# Mutating a minibinder against a Planctomycetota nucleotidyltransferase

The target was a nucleotidyltransferase from Planctomycetota, or possibly one domain of it.

Target sequence: MASTLDILRRLQQANVEFVLVGGMAGVLHGASQVTEDLDVCAPFTSENLGRLIASLDGLRPMLRMQARPIPLSRDPAILTTYRNLYLSTDLGQLDVLSDITGIGAFAEVTRRSTSMTVQGLVCRVIDLAALIDAKRALGRAKDLQVALELEAILKNIRSR

Its site included a helix carrying A77, I78, T80 and T81, loop residues such as R68, I70, Y82 and R83, and strand residues such as Y86 and D95. The binder had 67 residues, forming three helices and a tail.

Starting binder: SEEEEAKAILKGLFGLKVYFMENGDAEALEKILKLIVEVKEKHPEIFEPVSDEFQKAMEKMNGKDNY

Structure prediction before any mutation:
């Protein structure tokens, strides 16, 4: 948790555009999942990916591969060739996604997001309904179980 | 057409990208990625991460599926 907040602080300080998604977004909406991984949706433009590189300076970011980790390229134009960046850093894992299954790319994800304060940091977080849609679009048994929990949370919010 | 040829080249380059990522060959990967950027610069109107079957295969290999 503390290392995850340090990654978030770095992203914010470098003015990286992103929306929090995945398990951390679920926890922020009240889900019971325990996660230390950080998942974000971000625009894969050279400008934003350059800011991402700067935000991770000194943290030895590596692409997670089956055979061995690969150092993250320092050329933002090269990074635009990836759909997703699955990173390990000295502060923990960070996954950067260009689009979210069932939702769309950064513009669509941002439209379905809200601002939340995460231990003093103001971050965009995907809406609860959008997170449910994404989990159902993935469709694995574990995703559907998470979707059921999130749907129950959403129902309670709407009944208040 | 020149556009169709560029799309076919990109598909081949993405295949090599996945291959070298799976093998952890950072030097070869960098070279392939530079070629992809060059094709994108020469054909900016046709560059889309259209079908990214190889990116989806990478996601499965990493076991990351938080959506």
């Amino acid at each position: 948790m503390a290392s995850t907040l340090d990654i978030l602080r770095r992203l914010q300080q470098a003015n990286v555009e992103f929306v929090l998604v995945g398990g951390m977004a679920g926890v922020l909406h009240g889900a019971s999942q325990v996660t230390e991984d950080l998942d974000v949706c971000a625009p894969f433009t050279s400008e934003n990916l350059g800011r991402l590189i700067a935000s991770l300076d000194g943290l030895r970011p590596m692409l997670r591969m089956q055979a061995r980790p690969i150092p993250l390229s320092r050329d933002p134009a090269i990074l635009t060739t990836y759909r997703n960046l699955y990173l390990s850093t000295d502060l923990g894992q960070l996954d950067v996604l260009s689009d979210i299954t069932g939702i769309g790319a950064f513009a669509e994800v941002t439209r379905r997001s809200t601002s939340m304060t995460v231990q003093g940091l103001v971050c965009r977080v995907i809406d609860l309904a959008a997170l449910i849609d994404a989990k159902r679009a993935l469709g694995r048994a574990k995703d559907l179980q998470v979707a059921l929990e999130l749907e129950a949370i959403l129902k309670n919010i709407r009944s208040r | 057409s020149e556009e169709e040829e560029a799309k076919a080249i990109l598909k081949g380059l993405f295949g090599l990208k996945v291959y070298f990522m799976e093998n952890g060959d950072a030097e070869a990967l960098e070279k392939i990625l530079k070629l992809i950027v060059e094709v994108k610069e020469k054909h900016p109107e046709i560059f889309e991460p259209v079908s990214d079957e190889f990116q989806k295969a990478m996601e499965k290999m990493n076991g990351k599926d938080n959506y």

All structures and binding outcomes here were computed predictions, not measurements. Each variant was made from the best design so far and compared with it.

## K17H and N66Y

Binder K17 hydrogen-bonded to the backbone of target T81 and lay against Y82, while binder N66 grazed target L138. Predicted binding under these mutations was preserved, and neither was kept. H17 lost the hydrogen bond and Y66 met target Y86, so a loss and a gain may have cancelled.

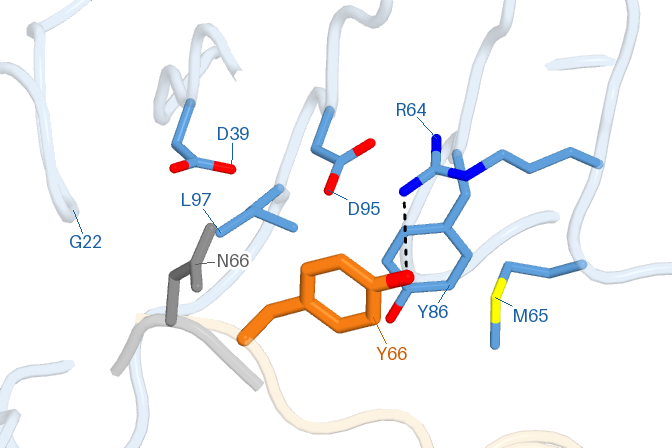
N66Y (old side chain gray, new orange) with target residues including M65, Y86 and D95 (blue). Only one of the repeated predictions is pictured each time, with dashes for its possible hydrogen bonds; the description keeps to bonds found in a majority of the models.

## G24A and L29F

The backbone of binder loop residue G24 hydrogen-bonded to target R68, and L29 in helix 2 rested on target I70. This variant's predicted grip was looser than before. It could not be placed reliably, so contacts did not explain the loss.

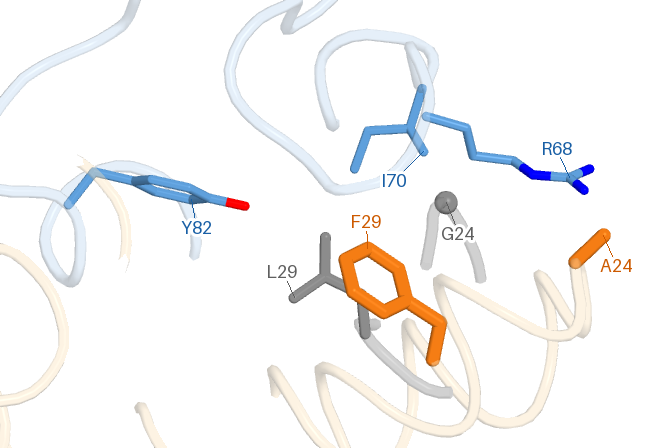
G24A and L29F with target R68, I70 and Y82.

## G24P

Proline replaced the same glycine, the partner of target R68. The mutation was predicted to be affinity-neutral and was set aside. P24 kept the hydrogen bond and nestled against target A67, R68 and I70, a gain perhaps offset by losses elsewhere, including binder K40's bond to target T80.

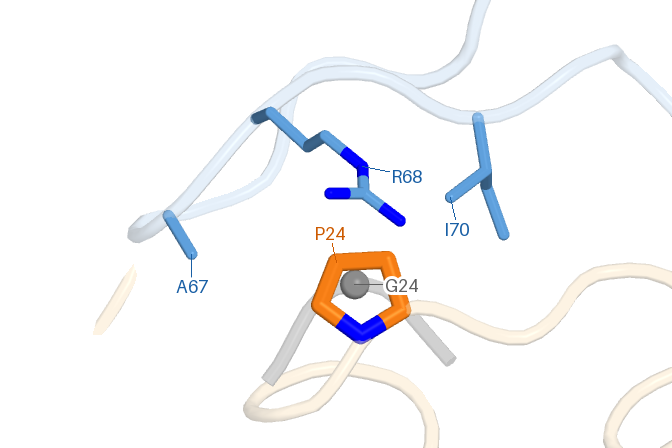
G24P with target A67, R68 and I70.

## K56D and N62Y

In binder helix 3, K56 had no consistent partner and N62 leaned on target Y86. So mutated, the binder was expected to bind about as strongly, and the pair was dropped. D56 formed a salt bridge with target R83, and Y62 reached target M65, Q66 and A67. Binder Q55 lost its packing against R83, suggesting that contacts had merely been traded.

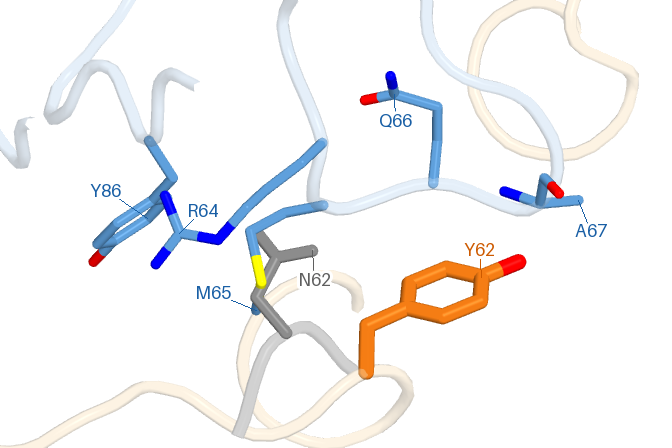
N62Y with target M65, Q66, A67 and Y86.

## L33V and Y67Q

L33 in binder helix 2 sat against target I78 and Y82, and tail residue Y67 against target V21, L97, I100 and L138. The pair weakened predicted binding. No dependable placement emerged; either mutation could have removed useful hydrophobic contact.

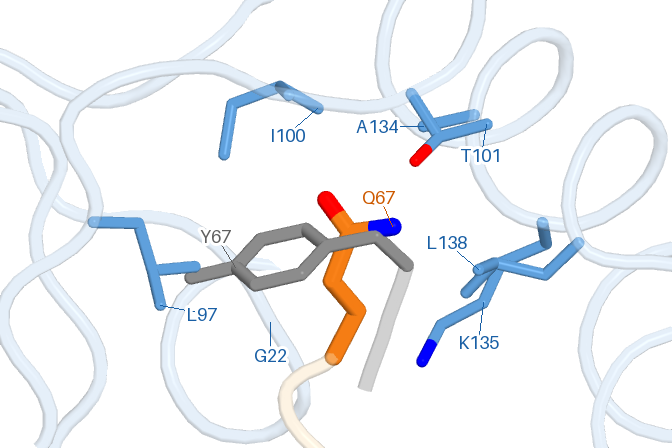
Y67Q with target residues including L97, I100 and L138.

## F14E and K34R

F14 in binder helix 1 brushed target T81, and K34 in helix 2 lay along target I78. The computed call was no real difference, and neither mutation was retained. The binder's position was uncertain, leaving the result unexplained.

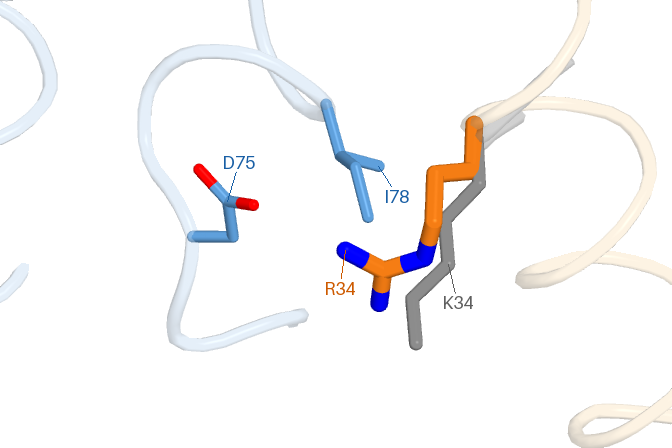
K34R with target D75 and I78.

## L33Y

Binder L33, which contacted target I78 and Y82, was now mutated alone. Predicted binding was impaired. There was no reliable arrangement to inspect, but tyrosine may have been too bulky or polar for this hydrophobic patch.

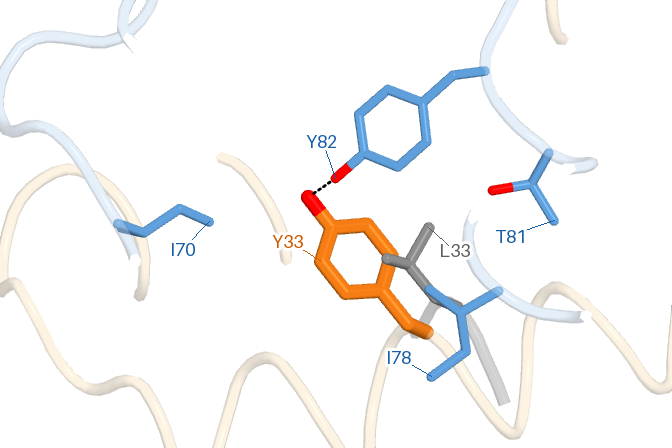
L33Y with target I70, I78, T81 and Y82.

## E22Q

E22 in binder helix 1 only skimmed target A67. The variant's modelled grip was tighter, making it the best design so far. Q22 just reached target R68, the binder shifted on the target, and binder E59 stopped packing against target Y86. Removing a charge may have favored the shift, but direct contacts did not explain the gain.

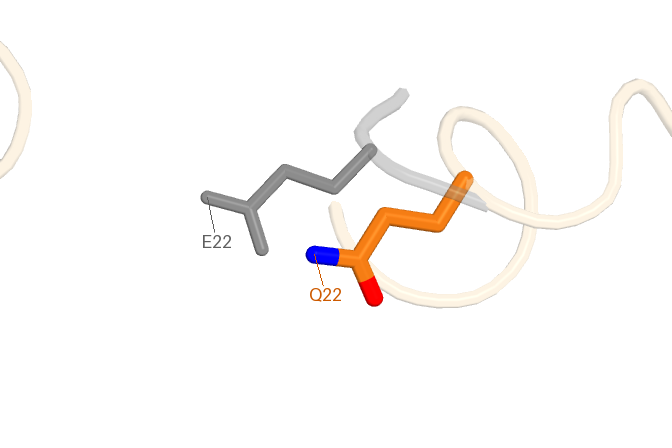
E22Q, with no target residue near enough to draw.

## G24P on the E22Q design

In the shifted complex, binder G24 lightly touched target R68 and I70. Here proline was predicted to reduce affinity. P24 pressed against R68, but hydrogen bonds from binder N23 to target R68 and binder E30 to target S73 disappeared. Since G24P had been neutral earlier, the cost of a stiffer loop probably depended on how the binder sat.

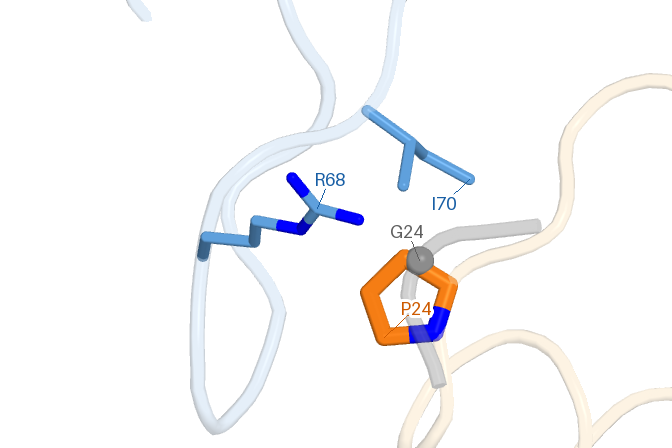
G24P with target R68 and I70.

## A26I

A26 in binder helix 2 made glancing contact with target I70 and P71. With isoleucine there, the binder was expected to bind less strongly. I26 settled on I70, while binder L29 lost that contact and binder L33 lost target Y82. The larger side chain may have displaced better packing.

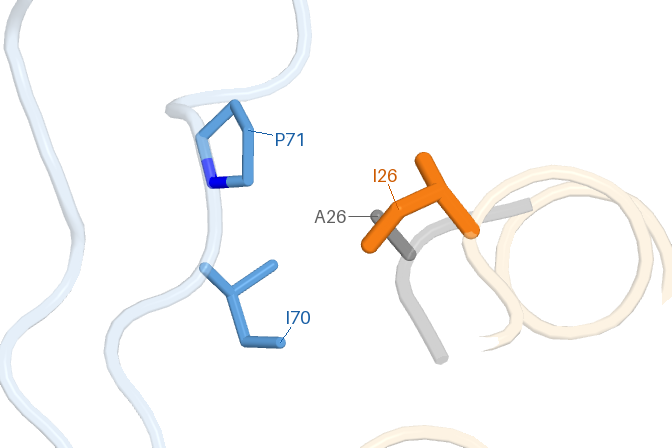
A26I with target I70 and P71.

## S51P

S51 in binder helix 3 lay just within reach of target T81 and R83. The mutation greatly weakened predicted binding. The complex could not be modelled with confidence, but proline lacks a backbone amide hydrogen and may have disrupted the helix.

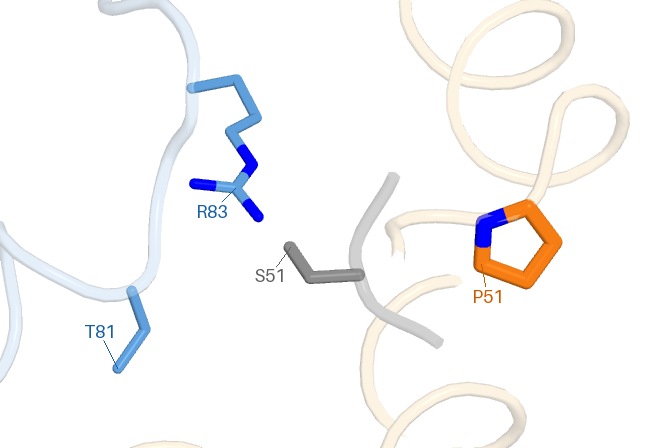
S51P laid onto the earlier design's pose, with target T81 and R83.

## Q55R

Q55 in binder helix 3 rested against target R83. The computed call was far worse. No trustworthy placement was found, though repulsion between the two arginines was a plausible cause.

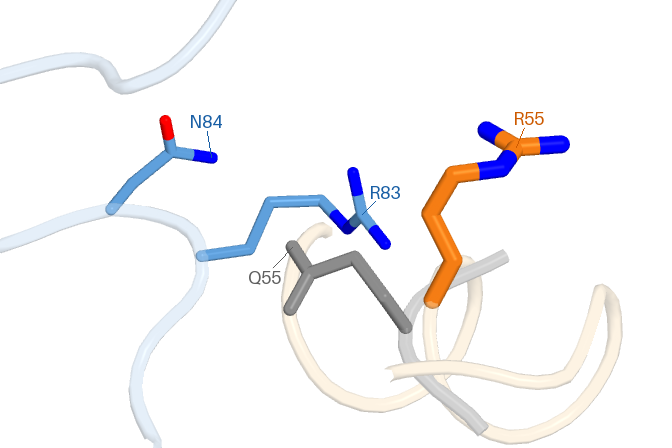
Q55R with target R83 and N84.

## E48Y

E48 in binder helix 3 held target R83 through a salt bridge and a backbone hydrogen bond. Predicted binding under E48Y was severely impaired. The new contacts were uncertain, but tyrosine cannot form that salt bridge, which likely contributed.

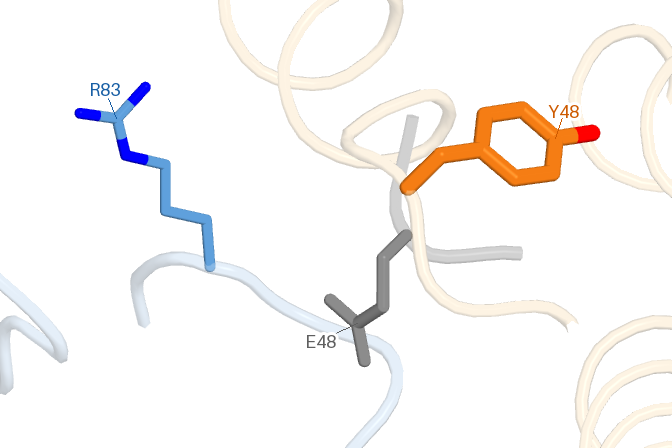
E48Y with target R83.

## S51R and Y67F

Binder S51 grazed target T81 and R83, while the tail's Y67 by now had no stable partner. This variant's predicted grip was far tighter, and both mutations joined E22Q in the best design so far. R51 hydrogen-bonded to the backbone of target Y82 and lay against Y82 and R83, whereas F67 only brushed that region. Arginine's reach may have mattered most, but neither mutation was tested alone.

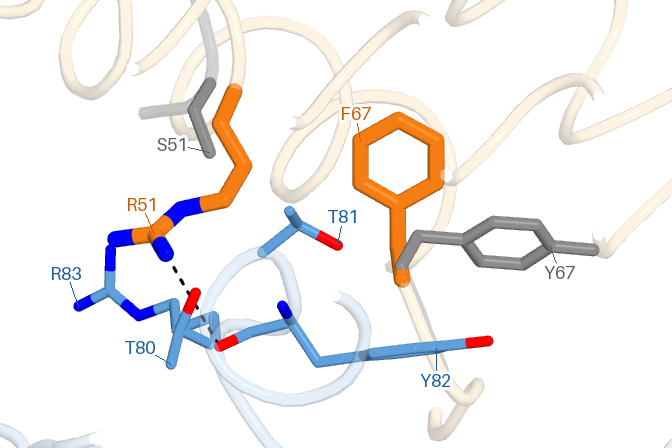
S51R and Y67F with target T80, T81, Y82 and R83.

## I36V

I36 in binder helix 2 sat against target T81. The mutation was predicted to enhance affinity and was carried forward. V36 still touched T81; the smaller side chain may have fitted more comfortably, though the contacts showed no clear cause.

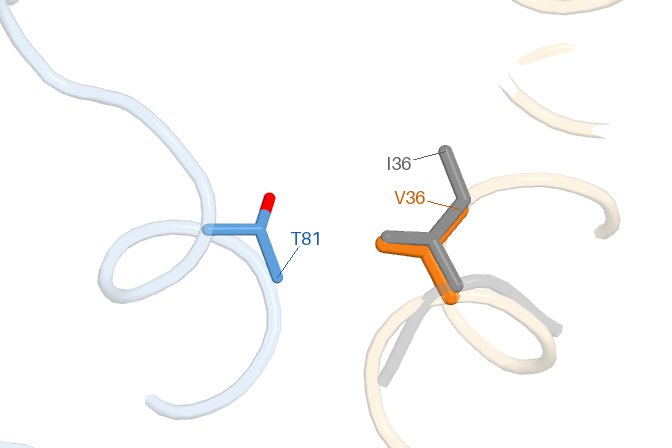
I36V with target T81.

## D65G

D65 in the binder's tail made only marginal contact with target M65 and Y86. The mutated binder was expected to bind about as strongly, so D65 stayed. G65 skimmed Y86 alone, suggesting that the aspartate had contributed little in this arrangement.

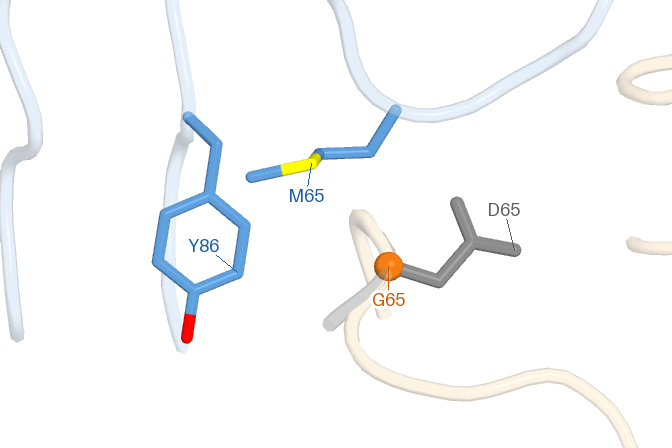
D65G with target M65 and Y86.

## E22Q, I36V, S51R and Y67F together

The overall best design carried these four mutations. It was predicted to bind far better than the start, with a confidently modelled interface.

Final binder: SEEEEAKAILKGLFGLKVYFMQNGDAEALEKILKLVVEVKEKHPEIFEPVRDEFQKAMEKMNGKDNF

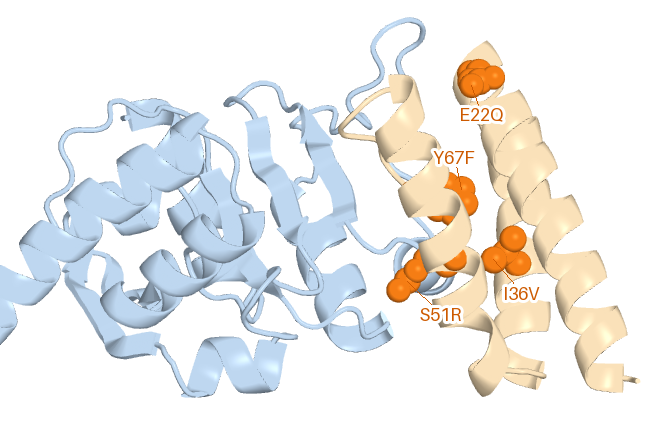
The final complex, with the target pale blue, the binder pale orange and the mutated side chains as orange spheres.

The predictions favored aliphatic binder side chains over the target's helix and nearby loops: M21 and L29 on target I70, L33 on target I78 and Y82, V36 on target T81, and V37 on target A77 and I78. At the edges, binder E30 and K40 hydrogen-bonded to target S73 and T80 respectively, and binder K64 paired with target D95. Neutral glutamine was preferred to glutamate at binder position 22.

The largest predicted effects involved binder helix 3, facing target R83. Favored there were acidic E48 and D52, neutral polar Q55 and, tested only alongside F67, a long R51 that reached the backbone of target T81 and Y82. The predictions argued against proline at binder position 51, arginine at 55, tyrosine at 33 or 48, isoleucine at 26 and, once Q22 was present, proline at 24.